The target was the epsilon subunit of chloroplast ATP synthase (CF1) from Pentapetalae. The site was a largely nonpolar face of its strands, together with neighbouring loops and part of a helix.

Target sequence: MSFKLCVLTPNRIVWDSEVEEIILSTNSGQIRILPNHAPIATAVDIGILRIRLNNQWLTMALMGGFARIGNNEIIVLVNNAEKSSDIDLQEAQQTLEIAKVNLNKAQGKRQTIEANLALRRARTRVEAINMIIGQSGREDLMLIQATGRQCPA

Starting design, a 79-residue minibinder with two helices and long loops: DDFEDFDLDEDDPEFRRIYRLFRSLVRLARRFGRNNDGGPFKKSEDRLLKRLEKKLKKAMKDYFKEEGFRFIEDFKFDF

All structures and effects on binding described here came from a prediction model, and none from the laboratory. Each candidate was compared with the baseline, the best design up to that point.

The first candidate, F3N+F22L+F64Y, sharply reduced predicted binding. The binder's F3 had rested near target P10, F22 against target F66 and L77, and F64 against target A41, F66 and R68. The variant had no reliable pose, but losing two rings and making another more polar may have weakened this packing.

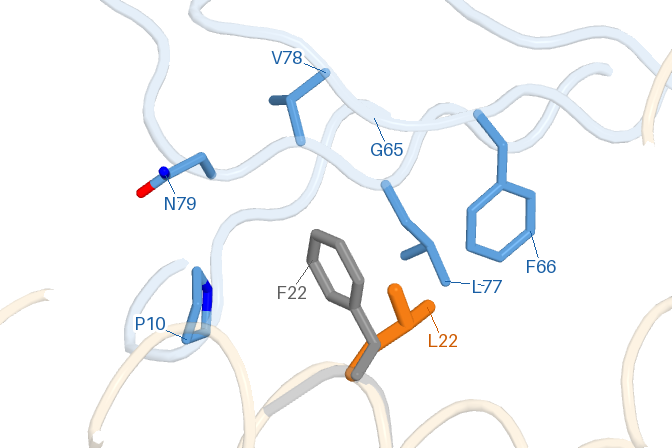
F22L overlaid on the earlier pose near target P10, F66 and L77, with the old side chain gray, the new one orange and target residues blue. These views use one predicted model apiece and draw its polar contacts as dashes; the text counts only contacts that most of the models share.

With M60Q+I72V+E73H, predicted affinity fell steeply, and the binder could not be placed with confidence. Its M60 had covered target F66, I72 had lain against target I40 and T42, and E73 had hydrogen-bonded to the target's T26–S28 stretch. Both nonpolar contact and hydrogen bonding may have suffered.

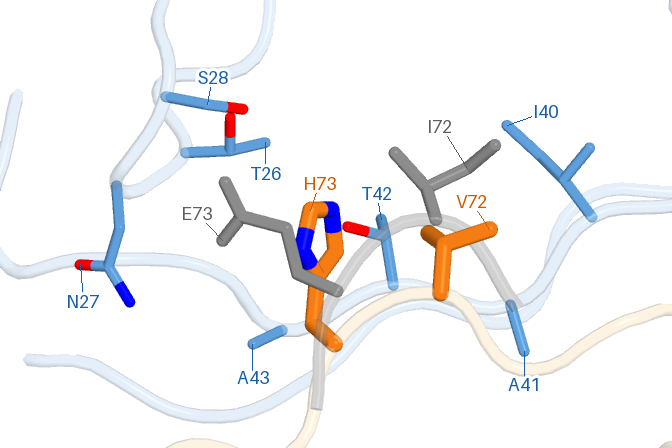
E73H and I72V overlaid on the earlier pose beside target T26–S28 and I40–A43.

D9R+E73D+D78N raised predicted affinity and became the baseline. The binder's shorter D73 let go of target T26, kept hydrogen bonds to target N27 and S28, and reached target A43. Position 9, previously free, formed a salt bridge with target E73, although near the like-charged target R68. Binder N78 lost its packing against target L117. No single change could be credited.

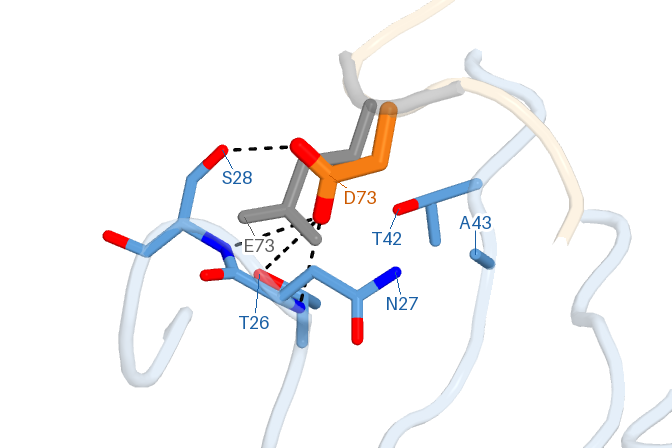
E73D beside target T26, N27, S28 and A43.

F22M+R70L+D73T was predicted to be strongly deleterious and left the pose uncertain. Binder F22 had sat against target F66, L77 and V78, which a flexible methionine may have covered less well. Threonine removed the carboxylate facing target S28, while binder R70 had bonded to the target only through its backbone.

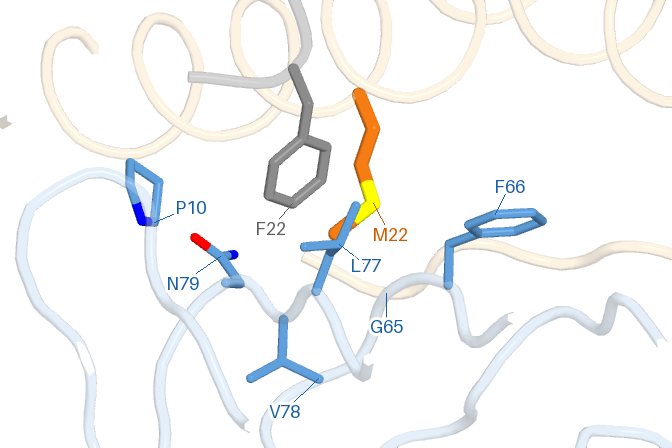
F22M near target F66, L77 and V78.

Predicted binding dropped heavily with F3L+R70E+D73S. Binder L3 spread from target N11 to R12 and I13, but S73 lost all steady contact, and E70 kept its backbone bond to target A41 while losing that to P39. Binder F22 also came away from target F66. Serine may have been a poor substitute for the carboxylate.

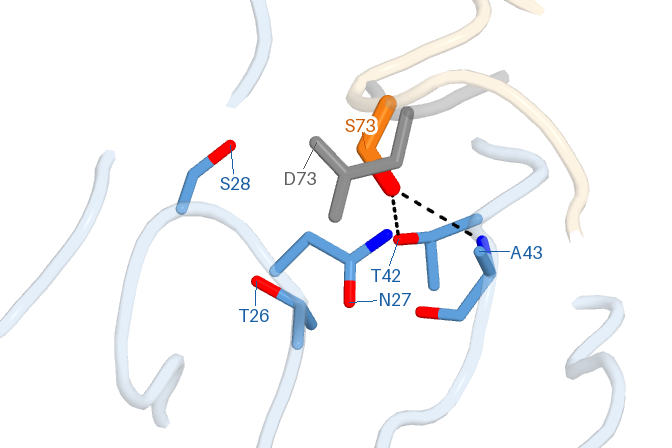
D73S beside target N27, S28 and A43.

R23H+R27L+K76F was far inferior by the score, with no dependable pose. Both binder arginines had hydrogen-bonded to the backbone of target P10, which the shorter histidine might not reach and a leucine side chain could not do. Binder K76 had only grazed the target.

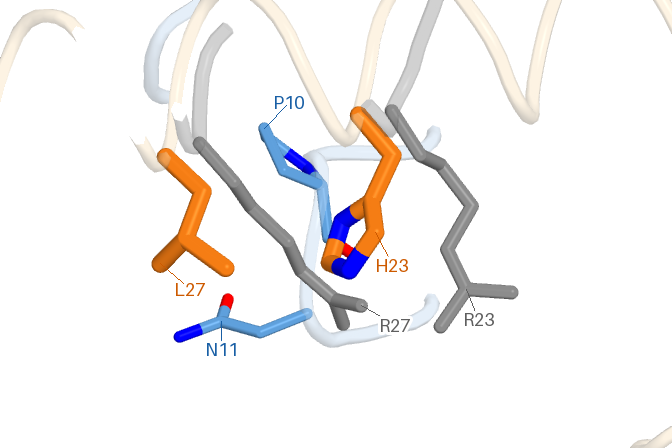
R23H and R27L near target P10 and N11.

For F3N+Y19L+R30K, predicted affinity fell a long way and the placement was unresolved. Binder Y19 had lain against target L8 and L77 and bonded to the backbone of target T9, while R30 had bonded to target N79 and F3 had touched target N11. The loss of two aromatic rings was one possible cause.

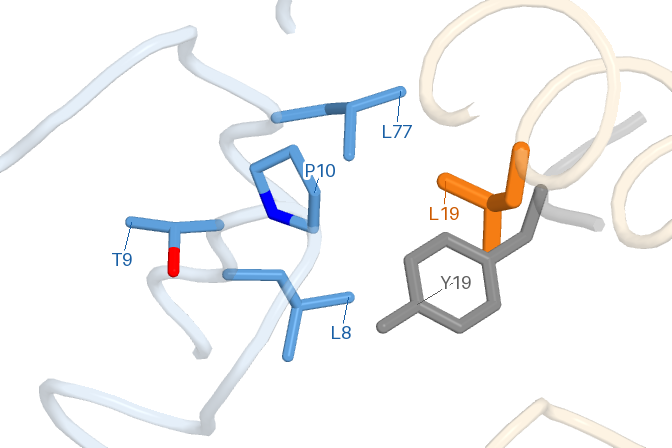
Y19L near target L8, T9 and L77.

F15Y+M60A+F71P greatly reduced predicted binding and gave no trustworthy pose. Binder F15 and M60 had both covered target F66, so a more polar ring and a much smaller side chain may have spoiled that cluster. Proline could also have distorted the binder loop along target A41.

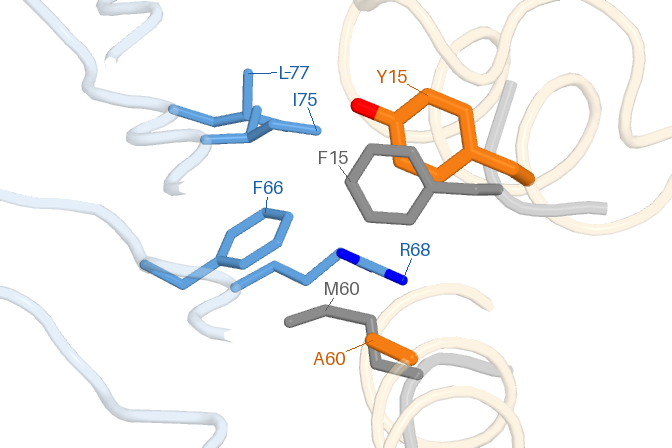
F15Y and M60A overlaid on the earlier pose around target F66, R68 and I75.

F15L+G39F+D73L was also predicted to be highly deleterious, again without a settled pose. Leucine offered less surface than binder F15 had laid against target F66, R68 and I75, and lacked the side-chain hydrogen bonding of binder D73. Binder G39 had made no steady contact.

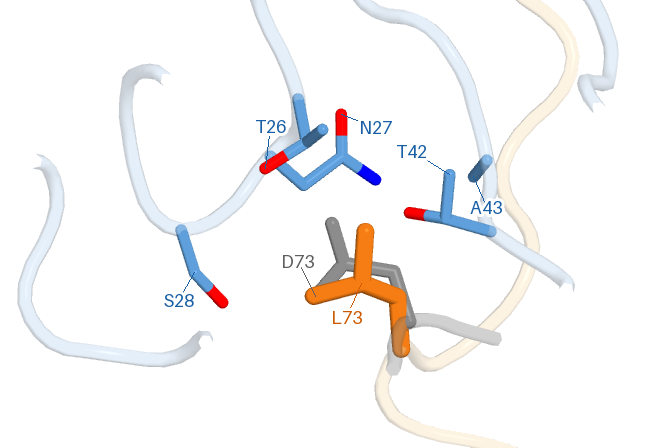
D73L beside target N27, S28 and A43.

A large fall in predicted affinity followed F6M+Y19N+D73S, and the pose was uncertain. The rings of binder F6 and Y19 had shared target L8, a nonpolar partner probably ill suited to asparagine. The binder's carboxylate near target S28 was removed as well.

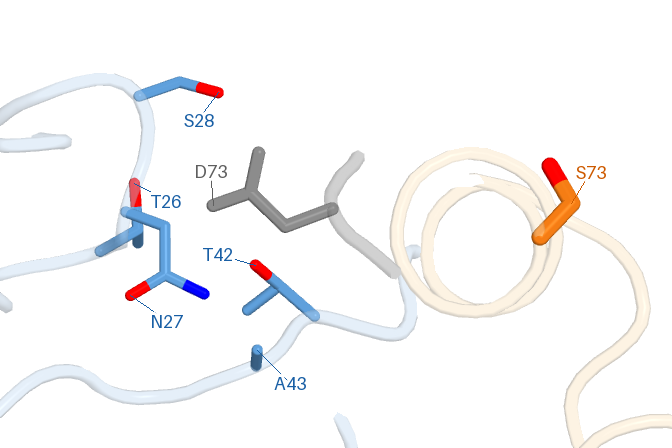
D73S overlaid on the earlier pose beside target N27 and S28.

F6L+F22I+R70I ranked far below the baseline by the score and could not be positioned reliably. Binder F6 had met target L8 and I13, and F22 target F66 and L77, so nonpolar character alone may not have replaced broad rings. Isoleucine might also have disturbed the backbone pairing at binder position 70.

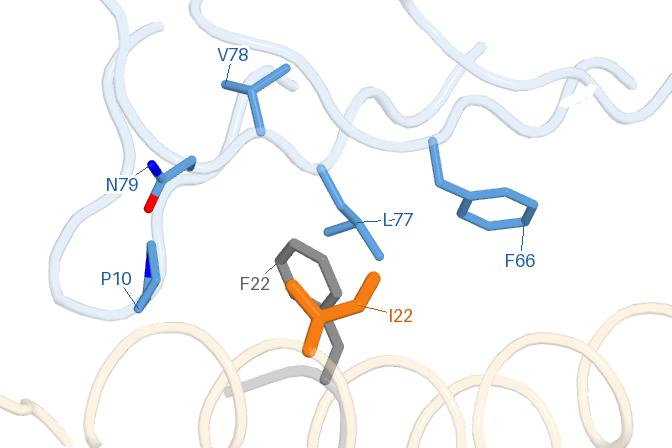
F22I near target F66, L77 and V78.

With P40A+F69L+D73E, predicted binding was severely reduced and no clear pose emerged. Binder P40 had touched target R110, and F69 had lain against target P39, I40, R68 and I69. Glutamate at 73 had been accommodated in the starting design, which cast some suspicion on the other changes.

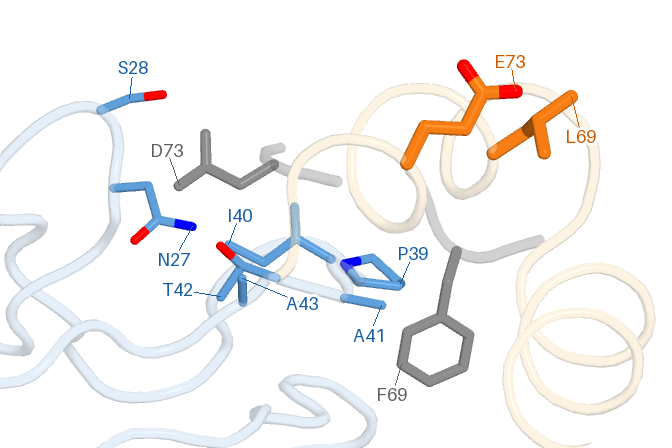
D73E and F69L overlaid on the earlier pose near target N27, S28, P39 and I40.

Y19F+R70E+F71I greatly improved predicted binding and became the baseline. Binder F19 stayed on target L77 but lost target L8 and the hydrogen bond to T9. Binder E70 retained its backbone pairing with target P39 and A41, while I71 only brushed A41. The backbones of binder D74 and N78 gained bonds to target N27 and R121, respectively, though binder R23 and R30 lost hydrogen bonds. These mixed shifts did not explain so large a gain.

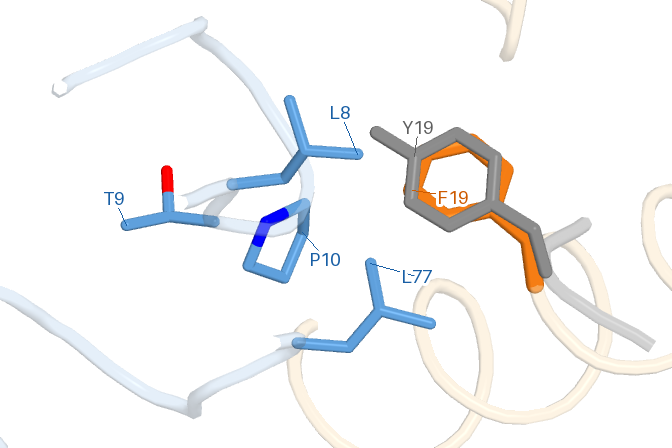
Y19F near target L8, T9 and L77.

Predicted affinity fell sharply with F15Y+R23K+P40E. Binder Y15 kept target R68 but lost F66, I75 and L77, suggesting that its hydroxyl fitted the nonpolar patch poorly. Binder K23 stayed on target P10 and E40 settled against target R110, but several hydrogen bonds disappeared, including that from binder Y63 to target R68.

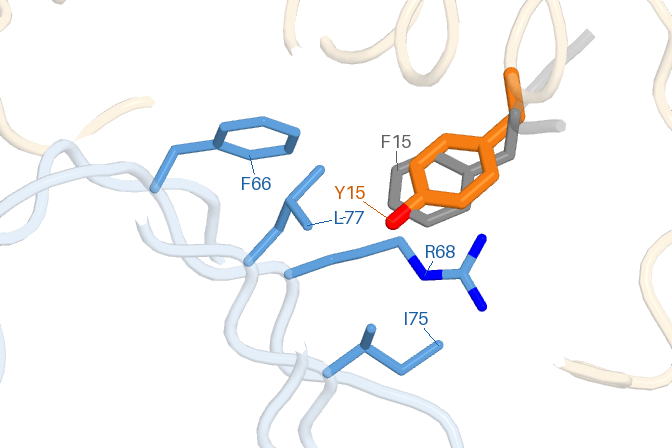
F15Y among target F66, R68, I75 and L77.

R9W+R30N+G68I was predicted to be very deleterious, and the binder adopted a different pose. Its position 9, free in this baseline, now met target G64, G65 and N79. Binder I68 moved from beside target P39 to L8, R12 and I13, and N30 lost the bond to target N79. The new nonpolar side chains may have encouraged the rearrangement.

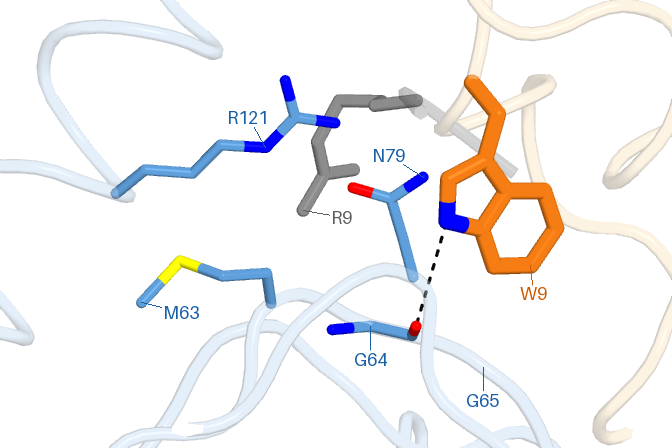
R9W near target G64, G65 and N79, with the old binder overlaid on the new pose.

F15W+R27S+N78F left predicted binding essentially unchanged and was not kept. Binder W15 held target F66, R68 and I75 but lost L77, and S27 gave up only a glancing contact. Binder F78 added packing on target I46 and a backbone bond to target N79. Gains and losses may have cancelled.

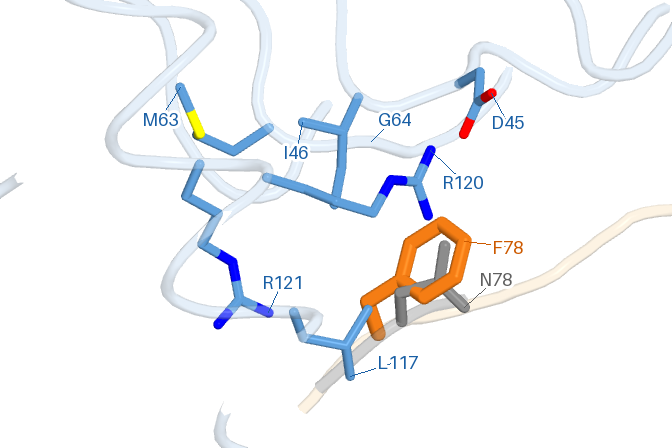
N78F near target I46, L117 and R121.

F6I+R9K+F79L was predicted to be roughly neutral, so the baseline stood. Binder I6 shifted from target L8 and I13 to P10, N11 and R12, K9 remained free, and L79 stayed at the fringe near target R121. These peripheral positions appeared fairly tolerant.

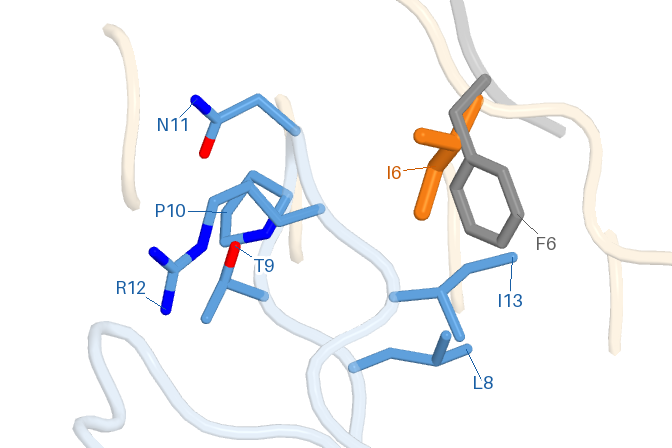
F6I beside target L8, P10–R12 and I13.

F64D+E70M+F75V cut predicted affinity drastically and yielded no credible pose. Binder F64 and F75 had both met target F66, as well as target A41 and A43, respectively. A charge and a small side chain probably served this surface poorly, whereas binder E70 had bonded through its backbone.

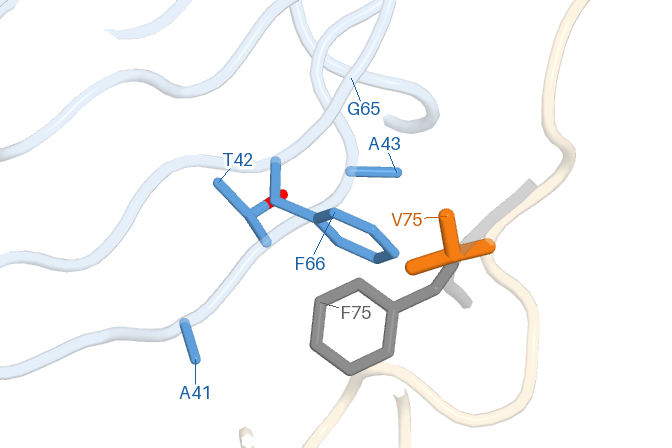
F75V near target T42, A43 and F66.

The best design overall carried D9R+Y19F+R70E+F71I+E73D+D78N. It was far superior to the start by the score and had a confidently predicted interface.

Final sequence: DDFEDFDLREDDPEFRRIFRLFRSLVRLARRFGRNNDGGPFKKSEDRLLKRLEKKLKKAMKDYFKEEGFEIIDDFKFNF

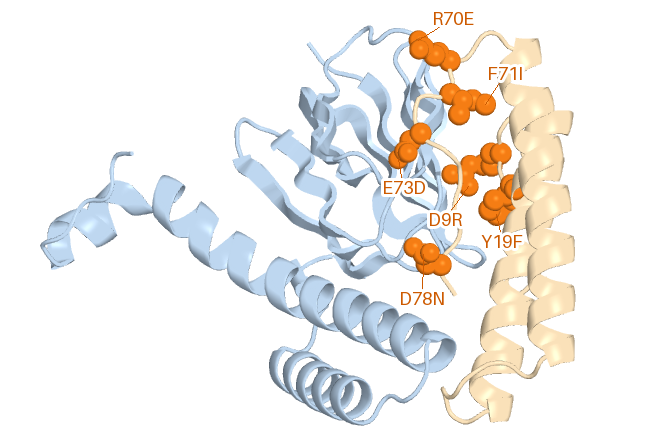
The final complex, with the target pale blue, the binder pale orange and side chains that differ from the start as orange spheres.

Because changes always came in groups, preferences at single positions remained inferences. The predictions favored a broad nonpolar cover over target F66 and L77, supplied by binder F15, I18, F19, F22, M60, F64, F75 and F77, with tryptophan apparently tolerated at 15. They also favored binder F69 and I72 against target I40, backbone pairing from binder 70 and 72 to target A41, and an acidic residue, aspartate in the best design, at binder 73 facing target N27 and S28. Binder E10 and Y63 supplied polar partners for target R68. Candidates that shrank the central aromatics, added polarity to them or removed the carboxylate at 73 all fared much worse in prediction, making those the changes to avoid. Binder positions 6, 78 and 79 appeared to leave more room for variation.